# Substitutions in a minibinder against a putative DNA glycosylase

The target is a putative 3-methyladenine DNA glycosylase from Deinococcales.

Target sequence: MTSAPPLPAAFFDRDPVLVARELLGAALVHTLPGGEVLSGRVVETEAYDCPRDPACTAGRFHAARSAEMATAPGRWLFWATHGHPLLQVSCRAPGVAASVLIRALEPLSGKDQMLTHRPVVRERDLTNGPAKLVYALGLRPGEVARTPVDGPALHLLAAGGPLPDAEVTVTARVGVRAGRALPWRFLVTGNPWVSPGVPSMDLAGPGDGGPKVNVR

Starting binder: MSEKLLQLFKGIIEELKKSPAFKDFDVDIWVRKKDNKIIFKVITEDGEEDYYSADDILEMYEEFKKKQ

The predicted pose of the binder on its target:
């Protein structure tokens, strides 16, 4: 079996919902400055497509985020949530704000090195979240942001075709305040590296009559 | 959650704070609507947001104890 070439920018010049679904199973590969290769299989993604997404007109930072997303397709993007960088790839033609968020990875190579990058209590918490995988892979937003998706230091390798529908679970997204019902979260069914995230529409928080507990 | 169970989880979380993974975090209680399961929303000092079940917290505790 020969390795596939990196996914090109043209792959991302499409509907982010299709891209998010089709990225499941792809390998995200990061080569550190010292030459060590860290990689993981994409097991969870989310789509953002501002033309069709109420979150793009309702969110607090949506204007700045939309401008960054409206770049050429196949560019790495970072968006911070509470100071955590979240890795995305731009989609659709320039001027259209669209992207795919990589939410979780199953480690393939370099797991011991990843463990030195971020401490964990459970091993599967190394890369089962969108900020976790950034830290585990040793990604630096200043070096990666706006660079091409098929670069030598960071790229995606194709899975050899879309996973069968039976292996894919589709849900609403995690952590969104609008467009909560949009079925734009994709994950590999039953994979233990999928994040523990719960779609926003499925949660009732402190303001919804739930109990309030603060542990200090 | 009963008062006794809440106190147990508070103790477990205090022990987990000794790990670099949980330094200076806050925990909120959320409920999953479809089955009323308790979800622990954890926000670390670095701002990482995670959602864990009670079973997740207990599993973390067992793993943490093995490494002591």
């Amino acid at each position: 079996m020969t390795s596939a070439p990196p996914l090109p920018a043209a792959f991302f010049d499409r509907d982010p919902v299709l891209v998010a679904r089709e990225l499941l199973g792809a390998a995200l590969v990061h080569t550190l400055p010292g030459g060590e290769v860290l990689s993981g299989r994409v097991v969870e993604t989310e789509a953002y497509d501002c033309p069709r997404d109420p979150a793009c007109t309702a969110g607090r930072f949506h204007a700045a985020r939309s401008a960054e997303m409206a770049t050429a397709p196949g560019r790495w993007l970072f968006w911070a949530t509470h100071g955590h960088p979240l890795l995305q790839v731009s989609c659709r033609a320039p001027g259209v704000a669209a992207s795919v968020l990589i939410r979780a990875l199953e480690p393939l190579s370099g797991k011991d090195q990843m463990l030195t990058h971020r401490p964990v209590v459970r091993e599967r918490d190394l890369t089962n979240g969108p900020a976790k995988l950034v830290y585990a892979l040793g990604l630096r937003p200043g070096e990666v942001a706006r660079t091409p998706v098929d670069g030598p230091a960071l790229h995606l390798l194709a899975a050899g075709g879309p996973l069968p529908d039976a292996e894919v679970t589709v849900t609403a997204r995690v952590g969104v305040r609008a467009g909560r019902a949009l079925p734009w979260r994709f994950l590999v069914t039953g994979n233990p590296w999928v994040s523990p995230g719960v779609p926003s529409m499925d949660l009732a928080g402190p303001g919804d009559g739930g109990p309030k507990v603060n542990v200090r | 959650m009963s008062e006794k169970l809440l106190q147990l989880f508070k103790g477990i979380i205090e022990e987990l704070k000794k790990s670099p993974a949980f330094k200076d975090f806050d925990v909120d209680i959320w409920v999953r609507k479809k089955d009323n399961k308790i979800i622990f929303k954890v926000i670390t000092e670095d701002g990482e947001e995670d959602y864990y079940s009670a079973d997740d917290i207990l599993e973390m505790y067992e793993e943490f104890k093995k490494k002591q």

All structures and binding effects here are computed, and none has been tested by experiment.

## 1. K10L/Y51I/M60D

Q: In the starting binder, our first reference, K10 grazes target V213, Y51 rests on target L203, and M60 lies against target V121 and R122. Would you keep K10L/Y51I/M60D or drop it?

A: Drop it; predicted binding suffers. No reliable complex emerges. Aspartate may suit methionine's partly nonpolar surroundings poorly, but any of the three substitutions could be responsible.

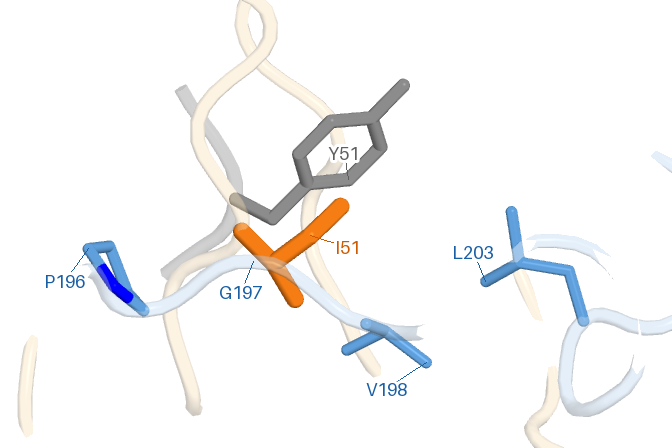
Y51I with target P196, G197, V198 and L203, showing the old side chain in gray, the new in orange and the target's residues in blue. Each close-up shows one of several predicted models, with close polar atoms joined by dashes; the text counts only contacts that most of the models share.

## 2. E48L/E59K

Q: Binder E48 contacts target H84 and K132 and forms a salt bridge with R118, while binder E59 pairs with target R122 and R124. Tighter or looser binding after E48L/E59K?

A: Looser, by prediction. The binder's placement becomes uncertain. Removing two acids and adding a lysine probably works against this positively charged surface.

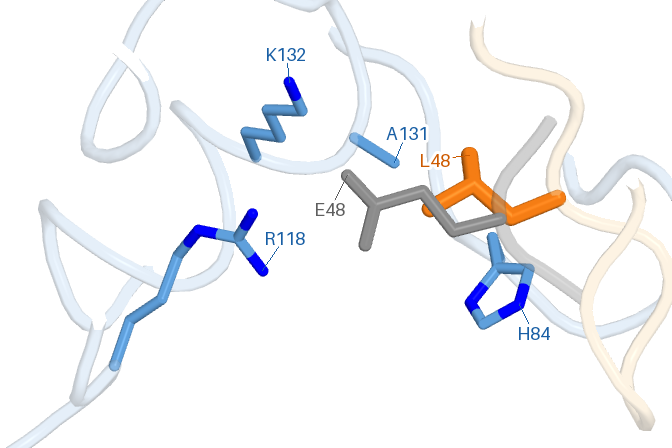
E48L with target H84, R118, A131 and K132.

## 3. V31K/D56Y

Q: Binder V31, in the first strand, shares a backbone hydrogen bond with target A204. D56, in the binder's second helix, bridges target R122 and R124. Could V31K/D56Y weaken the interaction?

A: Yes, it is expected to. There is no dependable pose to inspect, but tyrosine cannot supply aspartate's salt bridges, a plausible cost.

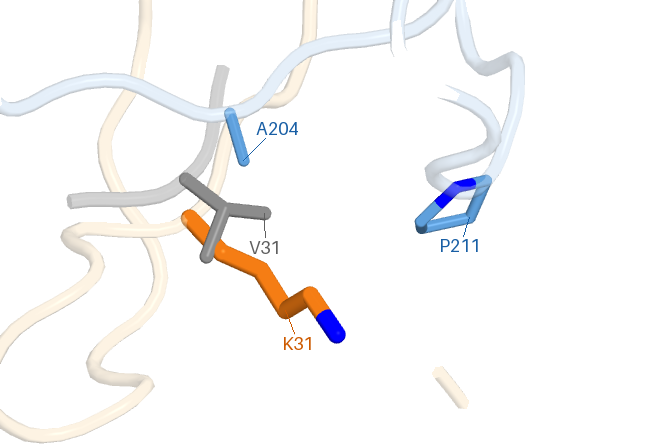
V31K with target A204 and P211.

## 4. I13V/D46F

Q: I13, in the binder's first helix, touches target V215, and loop residue D46 makes a backbone hydrogen bond to target H84. Is I13V/D46F worse at binding than the reference?

A: No, it is predicted to be far better and becomes the reference. V13 has no steady contact, while F46 nestles among target H84, R118, A131, K132 and Y135. Binder E45 also gains a salt bridge to target R118. The ring probably fills space that aspartate leaves empty, though neither substitution is tested alone.

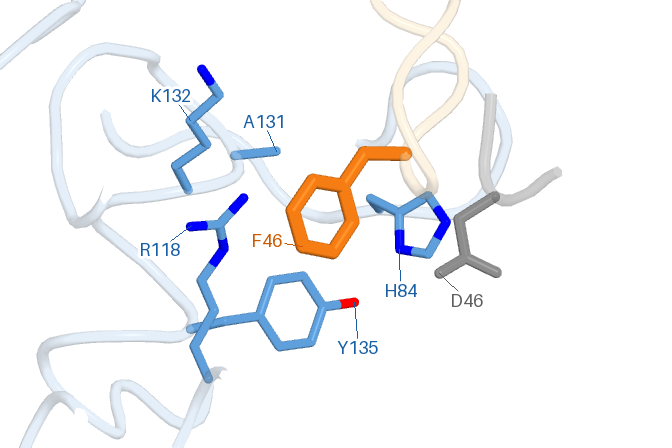
D46F with target H84, R118, A131, K132 and Y135, the old binder laid onto the new pose.

## 5. E48F/E59D/F64Y

Q: Binder E48 now lies against target P130 and A131, hydrogen-bonding to the latter's backbone. Binder E59 pairs with target R122 and R124, and binder F64 brushes target V121. Suppose E48F/E59D/F64Y were present. Would this be a poorer binder?

A: Yes, a far poorer one in the model. D59 keeps both salt bridges and Y64 stays peripheral, but F48 loses steady contact. The missing glutamate hydrogen bond is the likeliest explanation.

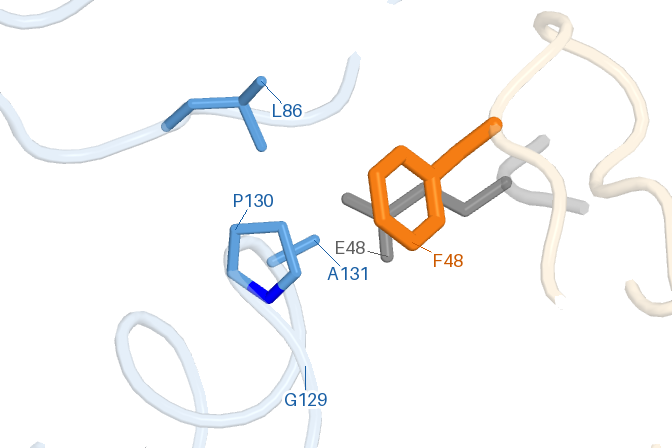
E48F with target L86, G129, P130 and A131.

## 6. Y52F/E59A

Q: Y52, in the binder's third strand, rests on target P196, and E59 engages target R122 and R124. Does Y52F/E59A improve complementarity?

A: No, computed binding worsens greatly, with no convincing pose. The design gives up a hydroxyl and a negative charge, either of which may matter beside these basic residues.

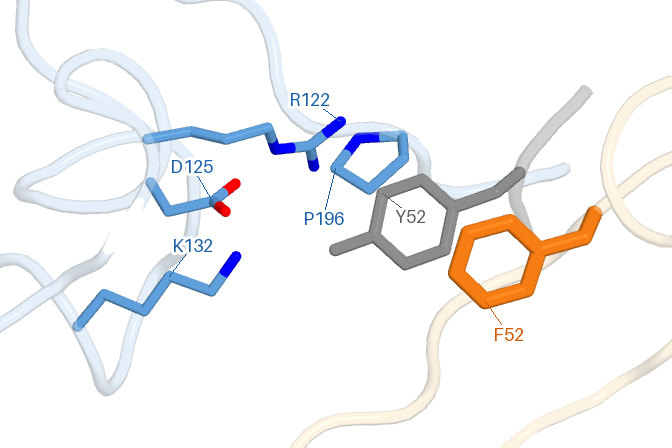
Y52F with target R122, D125, K132 and P196.

## 7. Q7K/A21G/D50L

Q: On the binder, Q7 has no steady partner, A21 touches target V120, and D50 pairs with target K132 while touching P196. Would you keep Q7K/A21G/D50L or drop it?

A: Drop it; modelled binding weakens. K7 remains unengaged and G21 only skims target P119. L50 still touches target P196 but lacks the salt bridge, which may explain the decline.

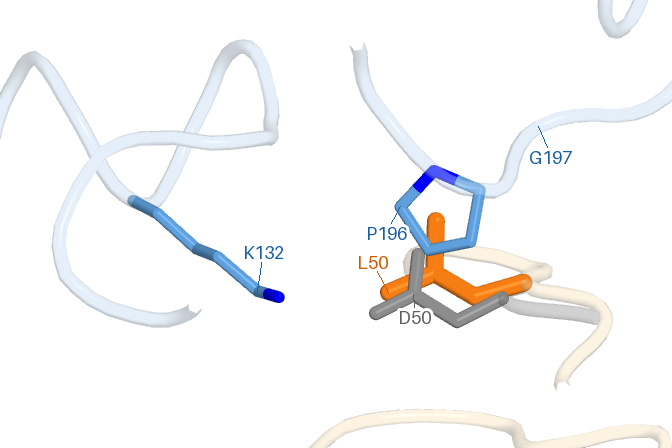
D50L with target K132, P196 and G197.

## 8. M1Q/D56Y

Q: Binder M1 makes no lasting contact, whereas D56 pairs with target R122 and R124. Tighter or looser after M1Q/D56Y?

A: Much looser, the prediction says, and no trustworthy complex forms. Both designs containing D56Y have lost ground, suggesting that the arginines need an acidic partner here.

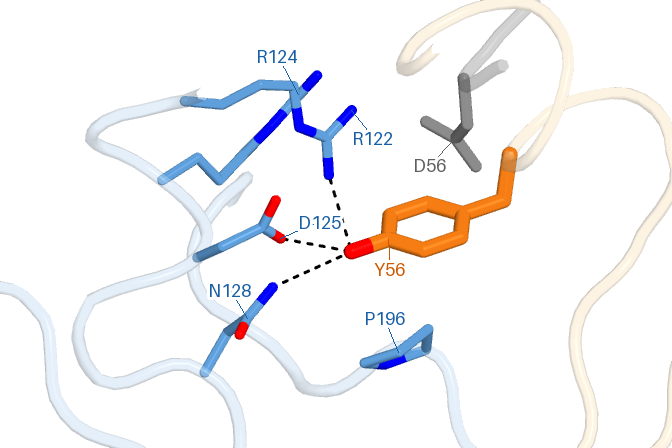
D56Y with target R122, R124, D125, N128 and P196.

## 9. W30Y/F46D

Q: Binder W30 lies along target L203, G205 and P206, while F46 occupies the patch around target H84 and A131. Could W30Y/F46D weaken the interaction?

A: Yes, the predicted loss is large. Y30 shifts to target K212 as its strand changes backbone partners, and D46 touches only target H84. Losing the ring at binder position 46 is the probable cause, consistent with design 4.

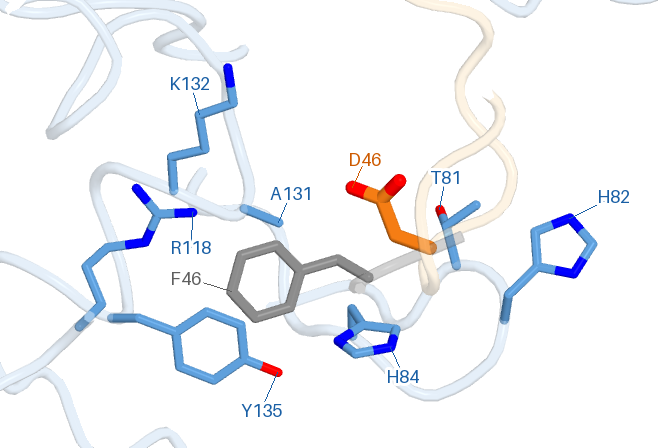
F46D with target T81, H82, H84, R118, A131, K132 and Y135.

## 10. V27W/D50I/Y52H

Q: Binder V27 has no steady contact. Binder D50 and Y52 both touch target P196, and D50 also pairs with target K132. Is V27W/D50I/Y52H worse than the reference?

A: Yes, its computed binding is far worse. Without a reliable pose, the lost charge, the bulky tryptophan and the smaller ring at 52 all remain suspects.

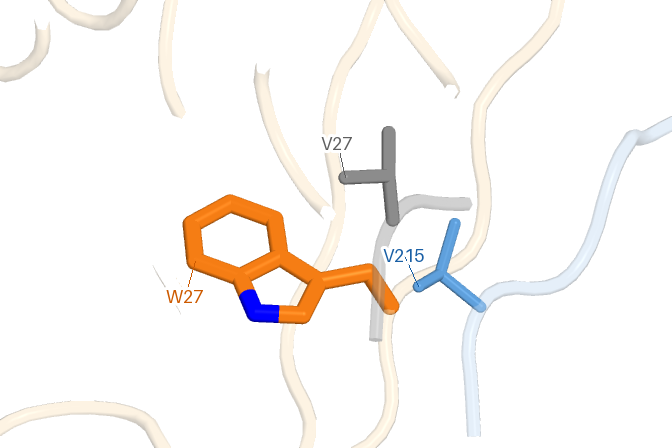
V27W with target V215.

## 11. Y52I/M60E

Q: Binder Y52 sits against target P196, and binder M60 against target R122. Suppose Y52I/M60E were present. Would binding be poorer?

A: Yes, it is expected to be much poorer, and the pose is unresolved. Glutamate near arginine sounds attractive, but methionine's nonpolar packing may matter more, as may an aromatic ring against proline.

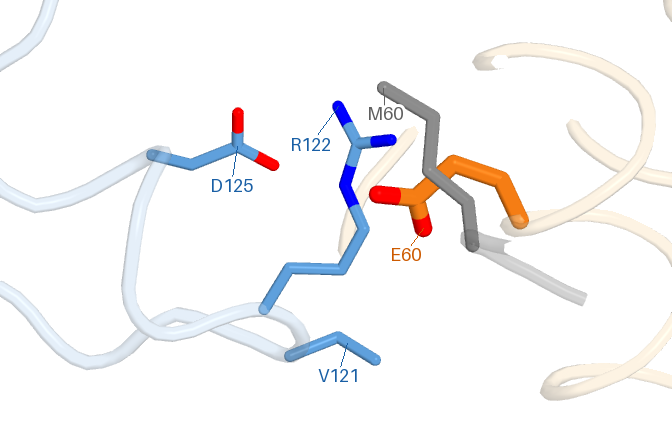
M60E with target V121, R122 and D125.

## 12. Q7E/V27Q/V31F

Q: Binder Q7 and V27 lack steady partners, while V31 shares a backbone hydrogen bond with target A204. Does Q7E/V27Q/V31F improve complementarity?

A: No, predicted binding is about unchanged, so the reference stays. E7 remains free, Q27 grazes target V215, and the backbones of binder F31 and I29 bond to target P211 and V213, respectively. Binder K33 loses its hold on target D202, so gains and losses may cancel.

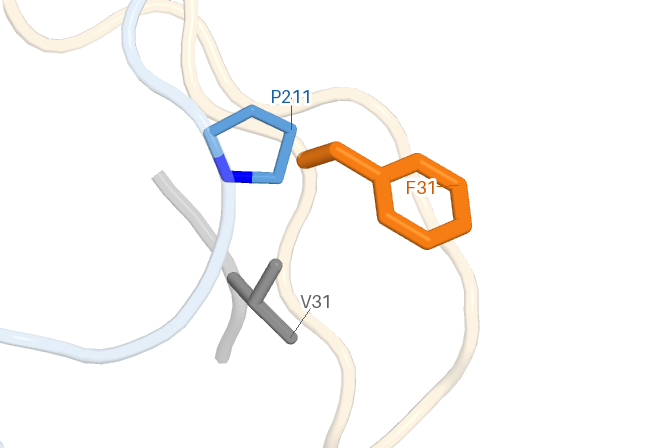
V31F with target P211, the old binder laid onto the new pose.

## 13. A21G/W30Y/K33S

Q: On the binder, A21 touches target V120, W30 meets target L203, G205 and P206, and loop residue K33 holds target D202 through A204. Would you keep A21G/W30Y/K33S or drop it?

A: Keep it; modelled binding improves, making this the reference. G21 makes only glancing contacts, Y30 meets target K212, and S33 touches target D208. Binder V27 and I29 pair backbones with target V215 and V213. That strand pairing may explain the gain, although it also appears in design 9, where it apparently cannot offset losing F46.

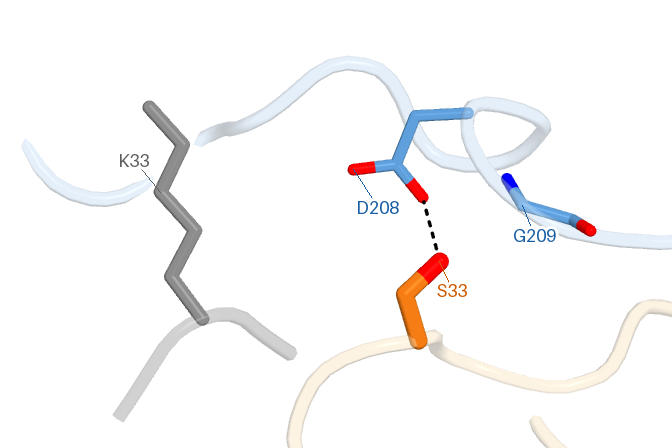
K33S with target D208 and G209, the old binder laid onto the new pose.

## 14. E48A/E59D/E63Y

Q: Binder E48 touches target P130 and bonds to the backbone of A131. Binder E59 bridges target R122 and R124, and binder E63 touches target V121. Tighter or looser after E48A/E59D/E63Y?

A: Far looser, by prediction, with no settled pose. Since D59 keeps its salt bridges in design 5, suspicion falls more on losing E48, though E63Y could contribute.

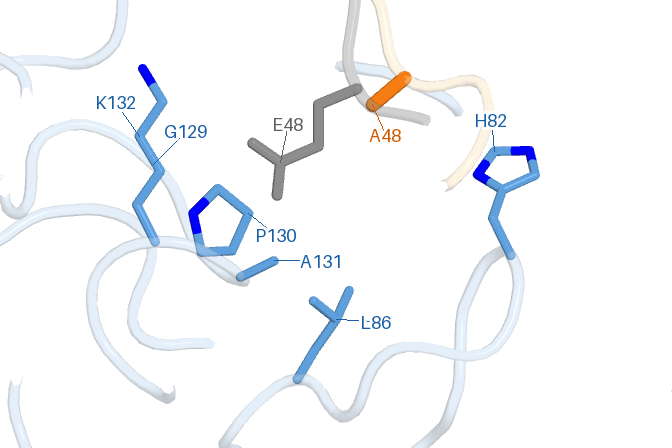
E48A with target H82, L86 and G129 through K132, the variant laid onto the earlier design's pose.

## 15. S33K/E45S

Q: Binder S33 touches target D208, while loop residue E45 makes a backbone hydrogen bond to target H84 and a salt bridge with R118. Could S33K/E45S weaken the interaction?

A: Unlikely; it is predicted to strengthen it, and this design becomes the reference. The restored K33 scarcely reaches target D208, and S45 keeps only the backbone bond. Those contacts do not explain the gain. New hydrogen bonds elsewhere, from binder E48 to target K132's backbone and from binder V27 to target R216, may help.

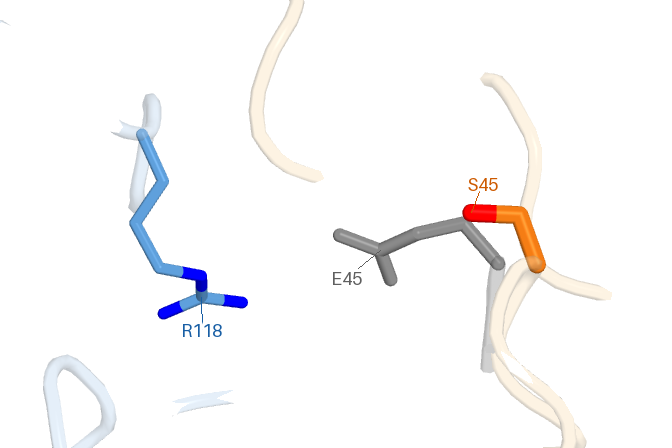
E45S with target R118.

## 16. V27W/D28Q/D50V

Q: Binder V27 bonds through its backbone to target V215 and R216. Binder D28 and D50 form salt bridges with target R216 and K132, respectively. Is V27W/D28Q/D50V worse than the reference?

A: Yes, computed binding is far worse, and no credible complex results. Removing both acids probably costs attraction, and tryptophan may disturb the strand pairing.

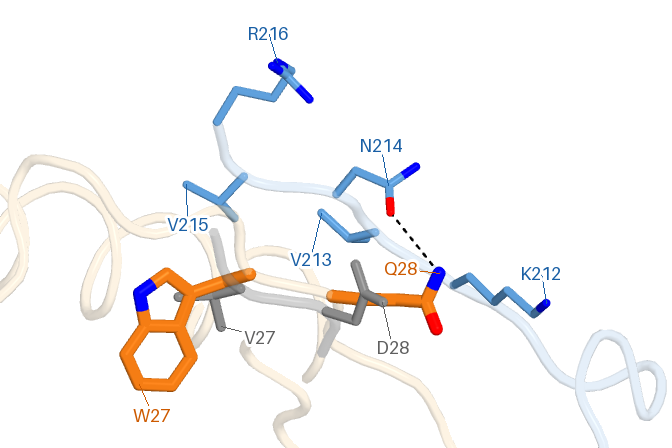
V27W and D28Q with target K212 through R216.

## What the target wants

The best design is design 15, carrying I13V/A21G/W30Y/E45S/D46F, and it is predicted to bind far better than the start.

Final binder: MSEKLLQLFKGIVEELKKSPGFKDFDVDIYVRKKDNKIIFKVITSFGEEDYYSADDILEMYEEFKKKQ

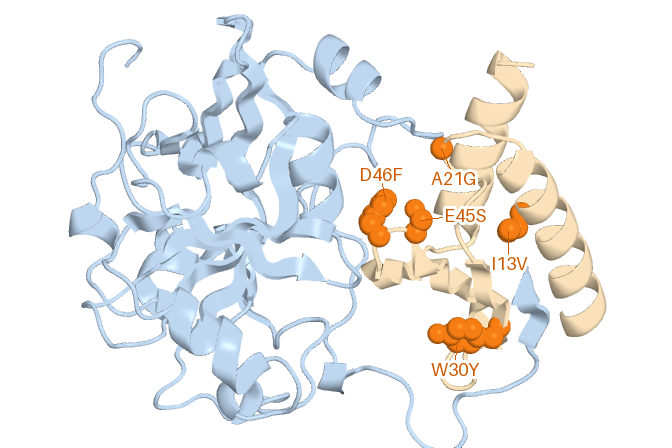
The final complex, with the target pale blue, the binder pale orange and side chains that differ from the start as orange spheres.

The predictions favor phenylalanine at binder position 46, against target H84, A131 and K132, and glutamate at 48, bonding to the backbone of target A131 and K132. They also favor binder acids facing the target's bases: D50 with K132, D56 and E59 with R122 and R124, and D28 with R216.

Binder Y52 and M60 supply packing against target P196 and V121, respectively. The binder's first strand pairs with target V213 and V215, with Y30 resting on target K212.

Because every substitution comes with others, these preferences are inferences. They argue against aspartate at 46, nonpolar residues at 48 or 50, removing the charge at 56 or 59, an acid at 60, tryptophan at 27 and replacing Y52. Not every salt bridge appears necessary, however: the best design does without the one at 45.